# Designing a nanobody against a RelE/StbE family toxin

The target is a bacterial RelE/StbE family addiction module toxin.

Target sequence: MIYEVRYDELALKQLKKMDRATKELIISYIEKNLVGTENPRLKGKPLVRNLADLWRYRVENYRIIAEINGNEITIFILEVEHRSKIYKKS

Starting nanobody, numbered sequentially along the chain: QVKLEESGGGLVQAGGSLRLSCAASERDDDRGRMAWFRQAPGAEREFVAVISMFSGITYYADSVKGRFTISRDNAKVTVYLQMNNLKREDTAVYFCAVQLLGLTSYRPSAFDYWGQGTQVTVSS

The two are predicted to dock like this:
Amino acid sequence: MIYEVRYDELALKQLKKMDRATKELIISYIEKNLVGTENPRLKGKPLVRNLADLWRYRVENYRIIAEINGNEITIFILEVEHRSKIYKKS
Amino acid sequence: QVKLEESGGGLVQAGGSLRLSCAASERDDDRGRMAWFRQAPGAEREFVAVISMFSGITYYADSVKGRFTISRDNAKVTVYLQMNNLKREDTAVYFCAVQLLGLTSYRPSAFDYWGQGTQVTVSS
Repeated sequence: MIYEVRYDELALKQLKKMDRATKELIISYIEKNLVGTENPRLKGKPLVRNLADLWRYRVENYRIIAEINGNEITIFILEVEHRSKIYKKS
Repeated sequence: QVKLEESGGGLVQAGGSLRLSCAASERDDDRGRMAWFRQAPGAEREFVAVISMFSGITYYADSVKGRFTISRDNAKVTVYLQMNNLKREDTAVYFCAVQLLGLTSYRPSAFDYWGQGTQVTVSS
């Protein structure tokens, strides 16, 4: 099974705000590692313990949040954000 | 408004070579991949080759692997199709197409903009 990739609206908006070099870095990672993959979980880690369909990948200082849908054989890129973003716990 | 302009088509003898070019009217947009498709008379439009405008990764239809090479010009949003060892079965109208960043599919329905096409005719 070879996975297709679909970018969600939020991820597209986030990428649109990035400079060209940063977009190329993130999109190249997705295209090299996810587009056409037979194993979308080969890299990255679960976003939340015990939720195998929500996955996160790291590329330099950025985090890619994805949903792996085995029924549609599609990886949905949900968010792309800088890893140094720090939130209070609330 | 994205406009695609193909060039380089023509008549060539079997075993010969042609180089197609496709220039897009816009630069540095959300263009994900650019591809070549072809359509012979009475046939459906078929995928030939694609290149990512971000990663440079390429894919080819089995029928053209080893004979055709897709490439891009980083200075402008232009892609090329170098066609070597041409065969009569390569005769078709060749179309340039753009897939915006979104869904990574090779089906014609997943491509957003299309050129008018350029005729390639391979004689015996």

Nothing here is measured: every structure and every effect on binding is a model's prediction.

## 1. Met53 to Leu, Tyr106 to Asn

In the binder's CDR2 loop, Met53 makes a backbone hydrogen bond to target Arg20, while Tyr106 in CDR3 has no lasting contact. With Leu and Asn in their places, does the binder hold on more firmly?

Prediction: Yes, more firmly, and this design becomes the parent sequence. Neither new residue keeps a contact, so the gain has no clear explanation. Elsewhere, binder Ser105 gains a hydrogen bond to target Glu4, and Thr104 loses one to the target's Val5 backbone.

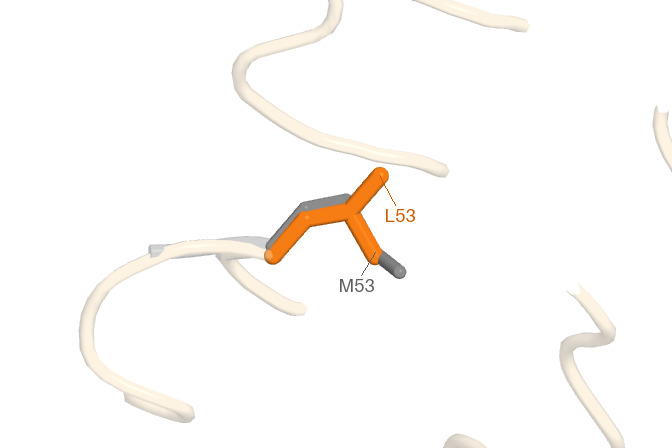
Met53 to Leu, with the old side chain gray and the new orange; target residues, blue in close-ups, are too distant to appear here. The close-ups each come from a single predicted structure, whose polar contacts are dashed; some don't hold up in repeat predictions, and the text doesn't count them.

## 2. Ser52 to Asp, Leu103 to Ala

Ser52 in CDR2 hydrogen-bonds to target Glu31, and Leu103 in CDR3 rests against target Arg6. Does a design with Asp52 and Ala103 hold on more tightly?

Prediction: Seemingly not; its grip loosens greatly. No reliable bound arrangement emerges. Asp may repel Glu31, but the shortened side chain at 103 could also be responsible.

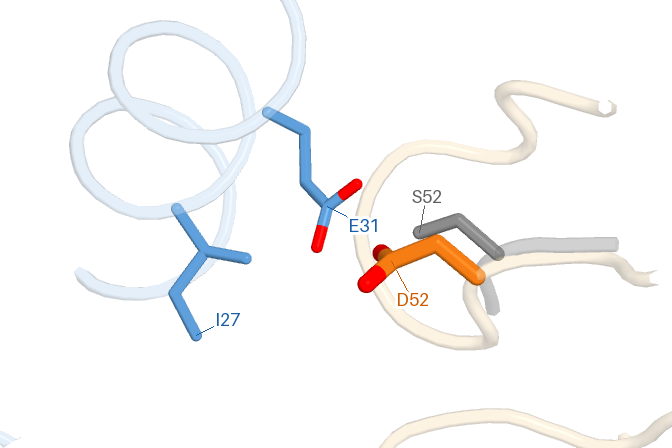
Ser52 to Asp, with target Ile27 and Glu31.

## 3. Leu53 to Arg

Binder Leu53 has no stable partner on the target. Would Arg tighten or loosen the grip?

Prediction: Loosen it, by a lot. Arg53 lies close to target Arg20, and the two positive charges probably repel.

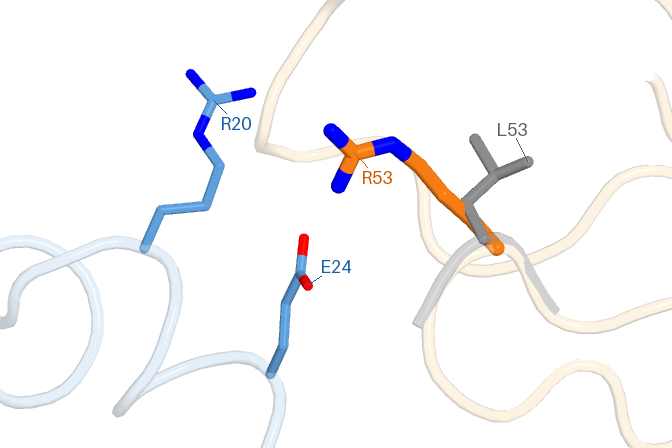
Leu53 to Arg, with target Arg20 and Glu24.

## 4. Gly32 to Ser, Leu53 to Met

Gly32 in CDR1 grazes target Glu31, while Leu53 makes no consistent contact. With Ser32 and a restored Met53, is the hold firmer?

Prediction: No, about as firm as before, so the parent sequence stays. Ser32 only brushes Glu31, as Met53 does target Arg20, which fits so little difference.

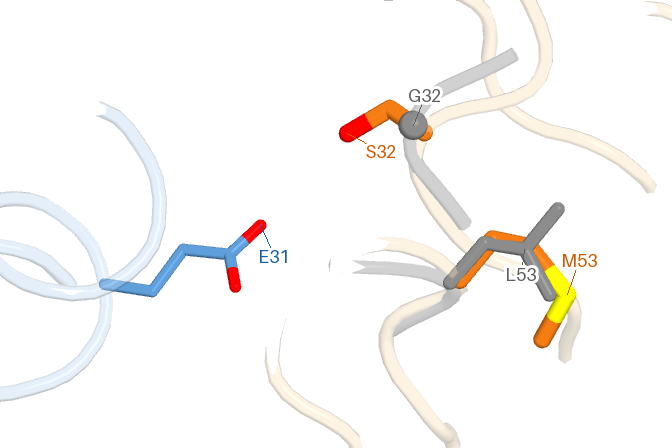
Gly32 to Ser and Leu53 to Met, with target Glu31.

## 5. Gly102 to Ala

Gly102 in CDR3 forms a backbone-to-backbone hydrogen bond with Tyr7 on a target strand. Does the Ala design hold on more tightly?

Prediction: Seemingly not; its grip loosens sharply. The hydrogen bond survives, so the contacts leave this unexplained. Perhaps the loop needs glycine's small size or unusual backbone freedom.

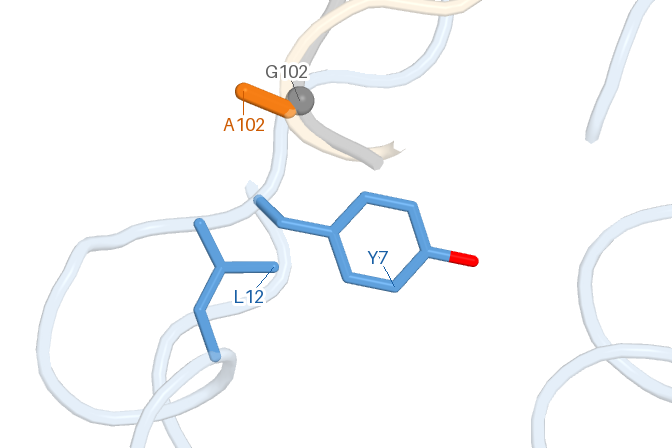
Gly102 to Ala, with target Tyr7 and Leu12.

## 6. Ser52 to His

The small hydroxyl of binder Ser52 bonds to Glu31 on a target helix. Would His tighten or loosen the grip?

Prediction: Loosen it severely. His52 leans on Glu31 without that bond. Binder Ile57, Leu101 and Leu103 lose their packing against target Glu31, Leu12 and Arg6 respectively, and binder Arg27 nears the like-charged target Arg20. Although Thr104 regains a hydrogen bond, the bulky ring seems to unseat the interface.

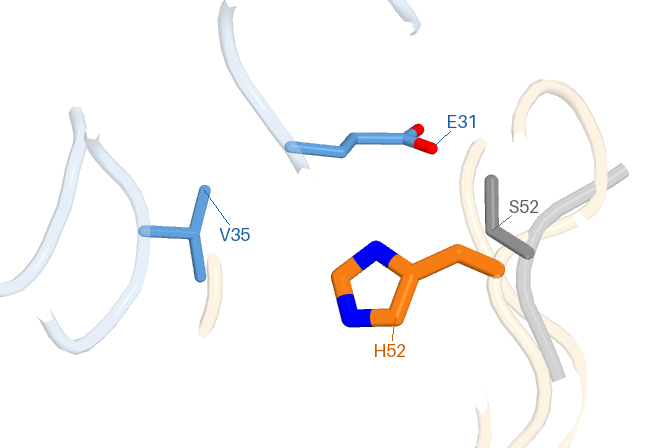
Ser52 to His, with target Glu31 and Val35.

## 7. Phe54 to Tyr, Gly102 to Val, Arg107 to Pro

Phe54 in CDR2 lies against target Glu24 and Ile27, with a backbone hydrogen bond to Ser28. In CDR3, Gly102 pairs with target Tyr7, and Arg107 forms a salt bridge with target Glu4. Do Tyr54, Val102 and Pro107 give a firmer hold?

Prediction: No, a far weaker one. Tyr54 adds contact with target Arg20 and Lys23, and Val102 meets Tyr7 and Ile27, but both hydrogen bonds and the salt bridge disappear. Binder Leu101 loses Tyr7 and Ile27, possibly displaced by Val102. New CDR1 contacts do not compensate, and the blame cannot be assigned to one change.

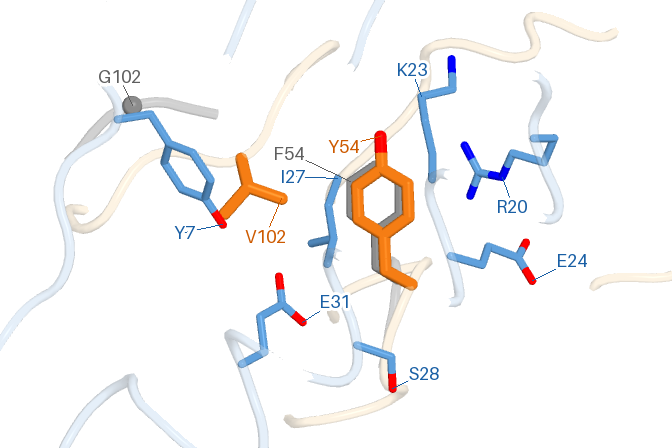
Phe54 to Tyr and Gly102 to Val, with target residues including Tyr7, Arg20, Lys23 and Ile27.

## 8. Leu101 to Met, Gly102 to Met, Leu103 to Glu

In CDR3, Leu101 nestles among target Tyr7, Leu12 and Ile27, Gly102 bonds to Tyr7, and Leu103 touches target Arg6. Does a design with Met101, Met102 and Glu103 hold on more tightly?

Prediction: Seemingly not; its grip is much looser. Glu103 gains a salt bridge to Arg6, but Met101 merely skims the hydrophobic patch, and Met102 trades the backbone bond for contact with Leu12. Both links to target Glu4 vanish. One new charge pair apparently cannot repay these losses.

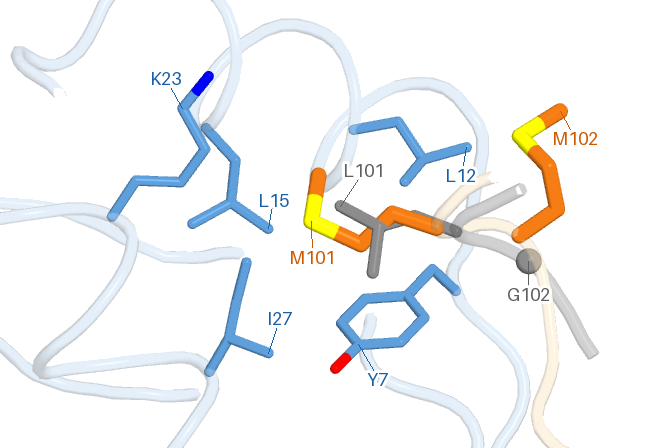
Leu101 to Met and Gly102 to Met, with target Tyr7, Leu12, Leu15, Lys23 and Ile27.

## 9. Arg107 to Tyr

Binder Arg107 pairs its positive charge with target Glu4. Would Tyr tighten or loosen the grip?

Prediction: Loosen it. Neutral Tyr107 finds no lasting partner, so the missing salt bridge is the likely cost.

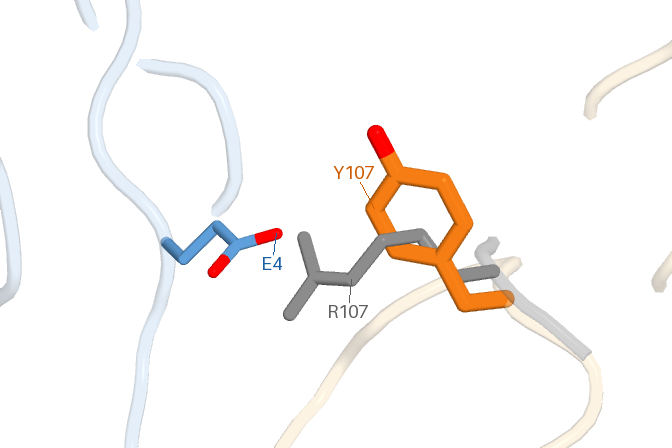
Arg107 to Tyr, with target Glu4.

## 10. Arg33 to Lys, Phe54 to Tyr

Arg33 in CDR1 just reaches target Glu31, and Phe54 contacts target Glu24, Ile27 and Ser28. With Lys33 and Tyr54, does the binder hold on more firmly?

Prediction: No, less firmly. Lys33 keeps no contact, while Tyr54 spreads onto target Arg20 and Lys23 but lacks the backbone bond to Ser28. Either change could be at fault, and extra contacts between binder Thr104 and target Val5 do not rescue the design.

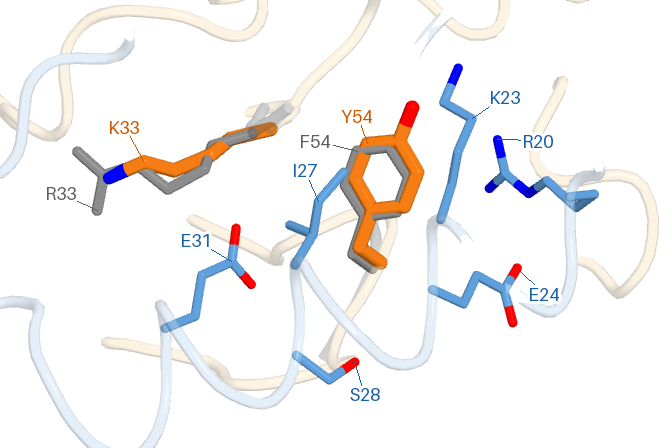
Arg33 to Lys and Phe54 to Tyr, with target residues including Arg20, Lys23, Ser28 and Glu31.

## 11. Gly102 to Glu

Binder Gly102 meets target Tyr7 through backbone alone. Does the Glu design hold on more tightly?

Prediction: Seemingly not; its grip weakens greatly. Glu102 keeps the bond and presses against target Leu12. A charge suits that greasy neighbour poorly, but since even Ala is costly, having a side chain at all may be the problem.

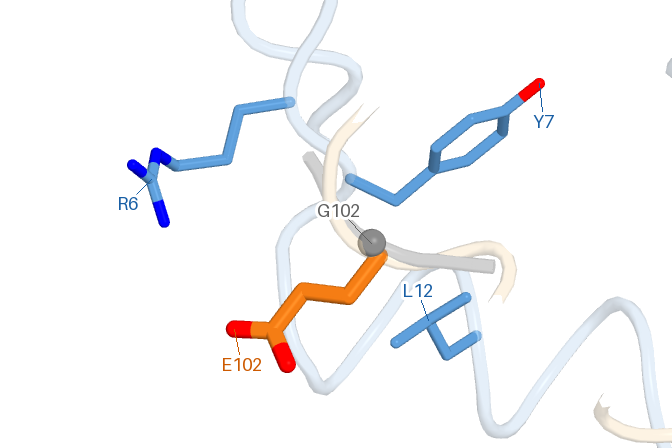
Gly102 to Glu, with target Arg6, Tyr7 and Leu12.

## 12. Phe54 to Leu

Binder Phe54 covers Glu24 and Ile27 of the target helix and bonds to its Ser28. Would Leu tighten or loosen the grip?

Prediction: Loosen it. Leu54 retains only Ile27, suggesting that the broad aromatic ring covers this helix better. Binder Leu103 also leaves target Arg6, and binder Arg27 approaches target Arg20.

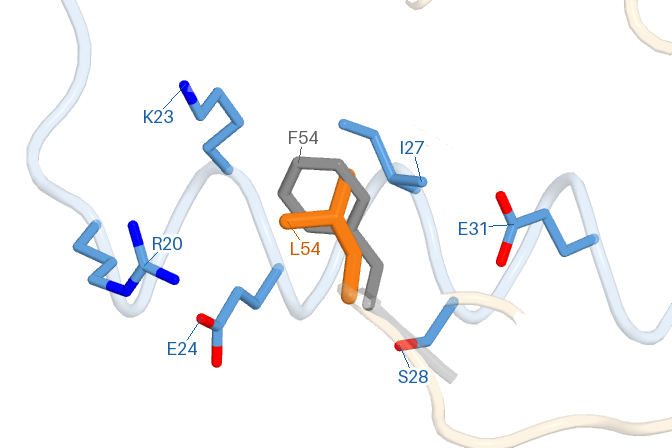
Phe54 to Leu, with target residues including Glu24, Ile27 and Ser28.

## 13. Ser52 to His, Phe54 to Leu

Binder Ser52 and Phe54 both engage the target helix, the first at Glu31 and the second at Glu24, Ile27 and Ser28. Do His and Leu together give a firmer hold?

Prediction: No, a far weaker one. The model cannot place the binder with confidence. Each change is unfavourable alone, and together they probably remove too much of CDR2's support.

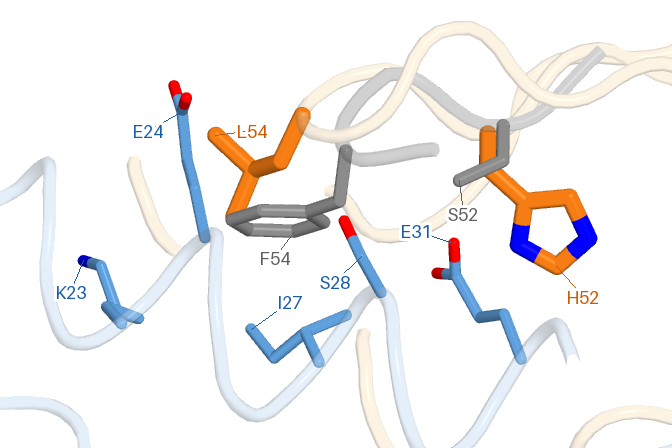
Ser52 to His and Phe54 to Leu, with target Lys23, Glu24, Ile27, Ser28 and Glu31.

## 14. Leu53 to Lys

Binder Leu53 lacks a persistent contact. Does the Lys design hold on more tightly?

Prediction: Seemingly not; its grip loosens greatly. Lys53 has no stable partner either, so direct contacts offer no explanation. The similar result with Arg suggests that positive charge is unwelcome near target Arg20.

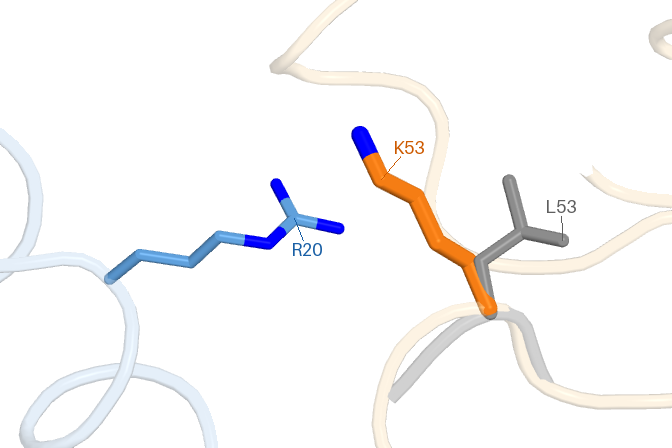
Leu53 to Lys, with target Arg20.

## 15. Thr104 to Val

Thr104 in CDR3 pairs backbones with target Val5 and sits against target Val35. Would Val tighten or loosen the grip?

Prediction: Tighten it, and this design becomes the parent sequence. Val104 keeps both contacts and adds packing against Val5. Swapping a hydroxyl for a methyl preserves the branched shape and probably suits these nonpolar neighbours better.

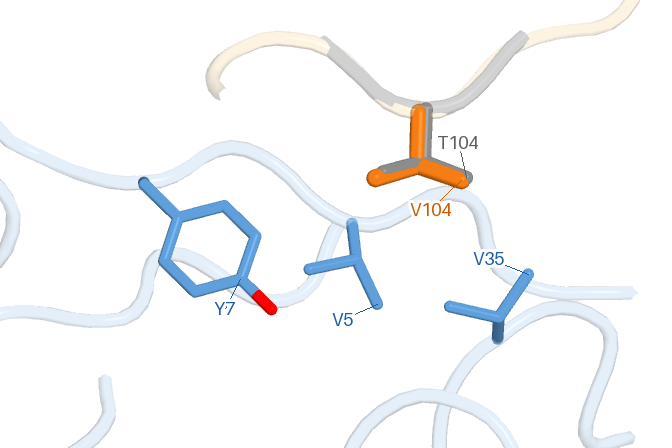
Thr104 to Val, with target Val5, Tyr7 and Val35.

## 16. Arg31 to Ile, Gly32 to Asn, Leu100 to Arg

In this parent sequence, Arg31 and Gly32 in CDR1 and Leu100 in CDR3 have no regular contact with the target. With Ile31, Asn32 and Arg100, does the binder hold on more firmly?

Prediction: Yes, more firmly, and all three changes are kept. Asn32 hydrogen-bonds to target Glu31, and binder Asp29 gains a backbone hydrogen bond to target Lys23. Ile31 and Arg100 find no lasting partners. The Asn amide plausibly helps, though no design isolates it.

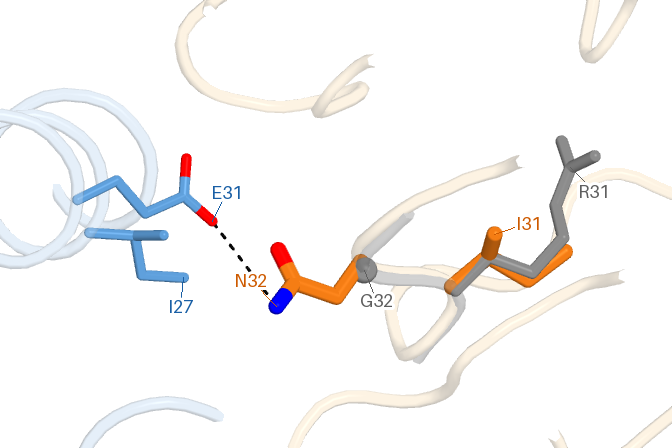
Arg31 to Ile and Gly32 to Asn, with target Ile27 and Glu31.

## What the target wants from a binder

Design 16 is the best overall, predicted to bind far better than the start, with a confidently modelled interface. It carries Ile31, Asn32, Leu53, Arg100, Val104 and Asn106.

Final sequence: QVKLEESGGGLVQAGGSLRLSCAASERDDDINRMAWFRQAPGAEREFVAVISLFSGITYYADSVKGRFTISRDNAKVTVYLQMNNLKREDTAVYFCAVQRLGLVSNRPSAFDYWGQGTQVTVSS

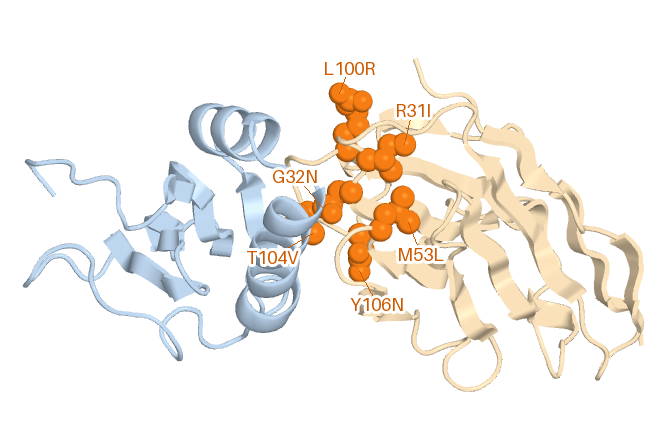
The final complex, with the target pale blue, the binder pale orange and side chains that differ from the start as orange spheres.

Along the target's strand, the predictions favor CDR3 backbone pairing through Gly102 and a nonpolar Val104. Leucines at 101 and 103 supply packing, while Ser105 and positively charged Arg107 engage target Glu4.

On the target's helix, they favor an aromatic Phe at binder position 54 and a small hydrogen-bond donor at 52. Binder Ser52, Ser55 and Asn32 all bond to target Glu31, with Ile57 packed alongside.

They disfavor side chains at binder position 102, positive charge at 53, bulk at 52, and loss of the ring at 54 or the salt bridge at 107.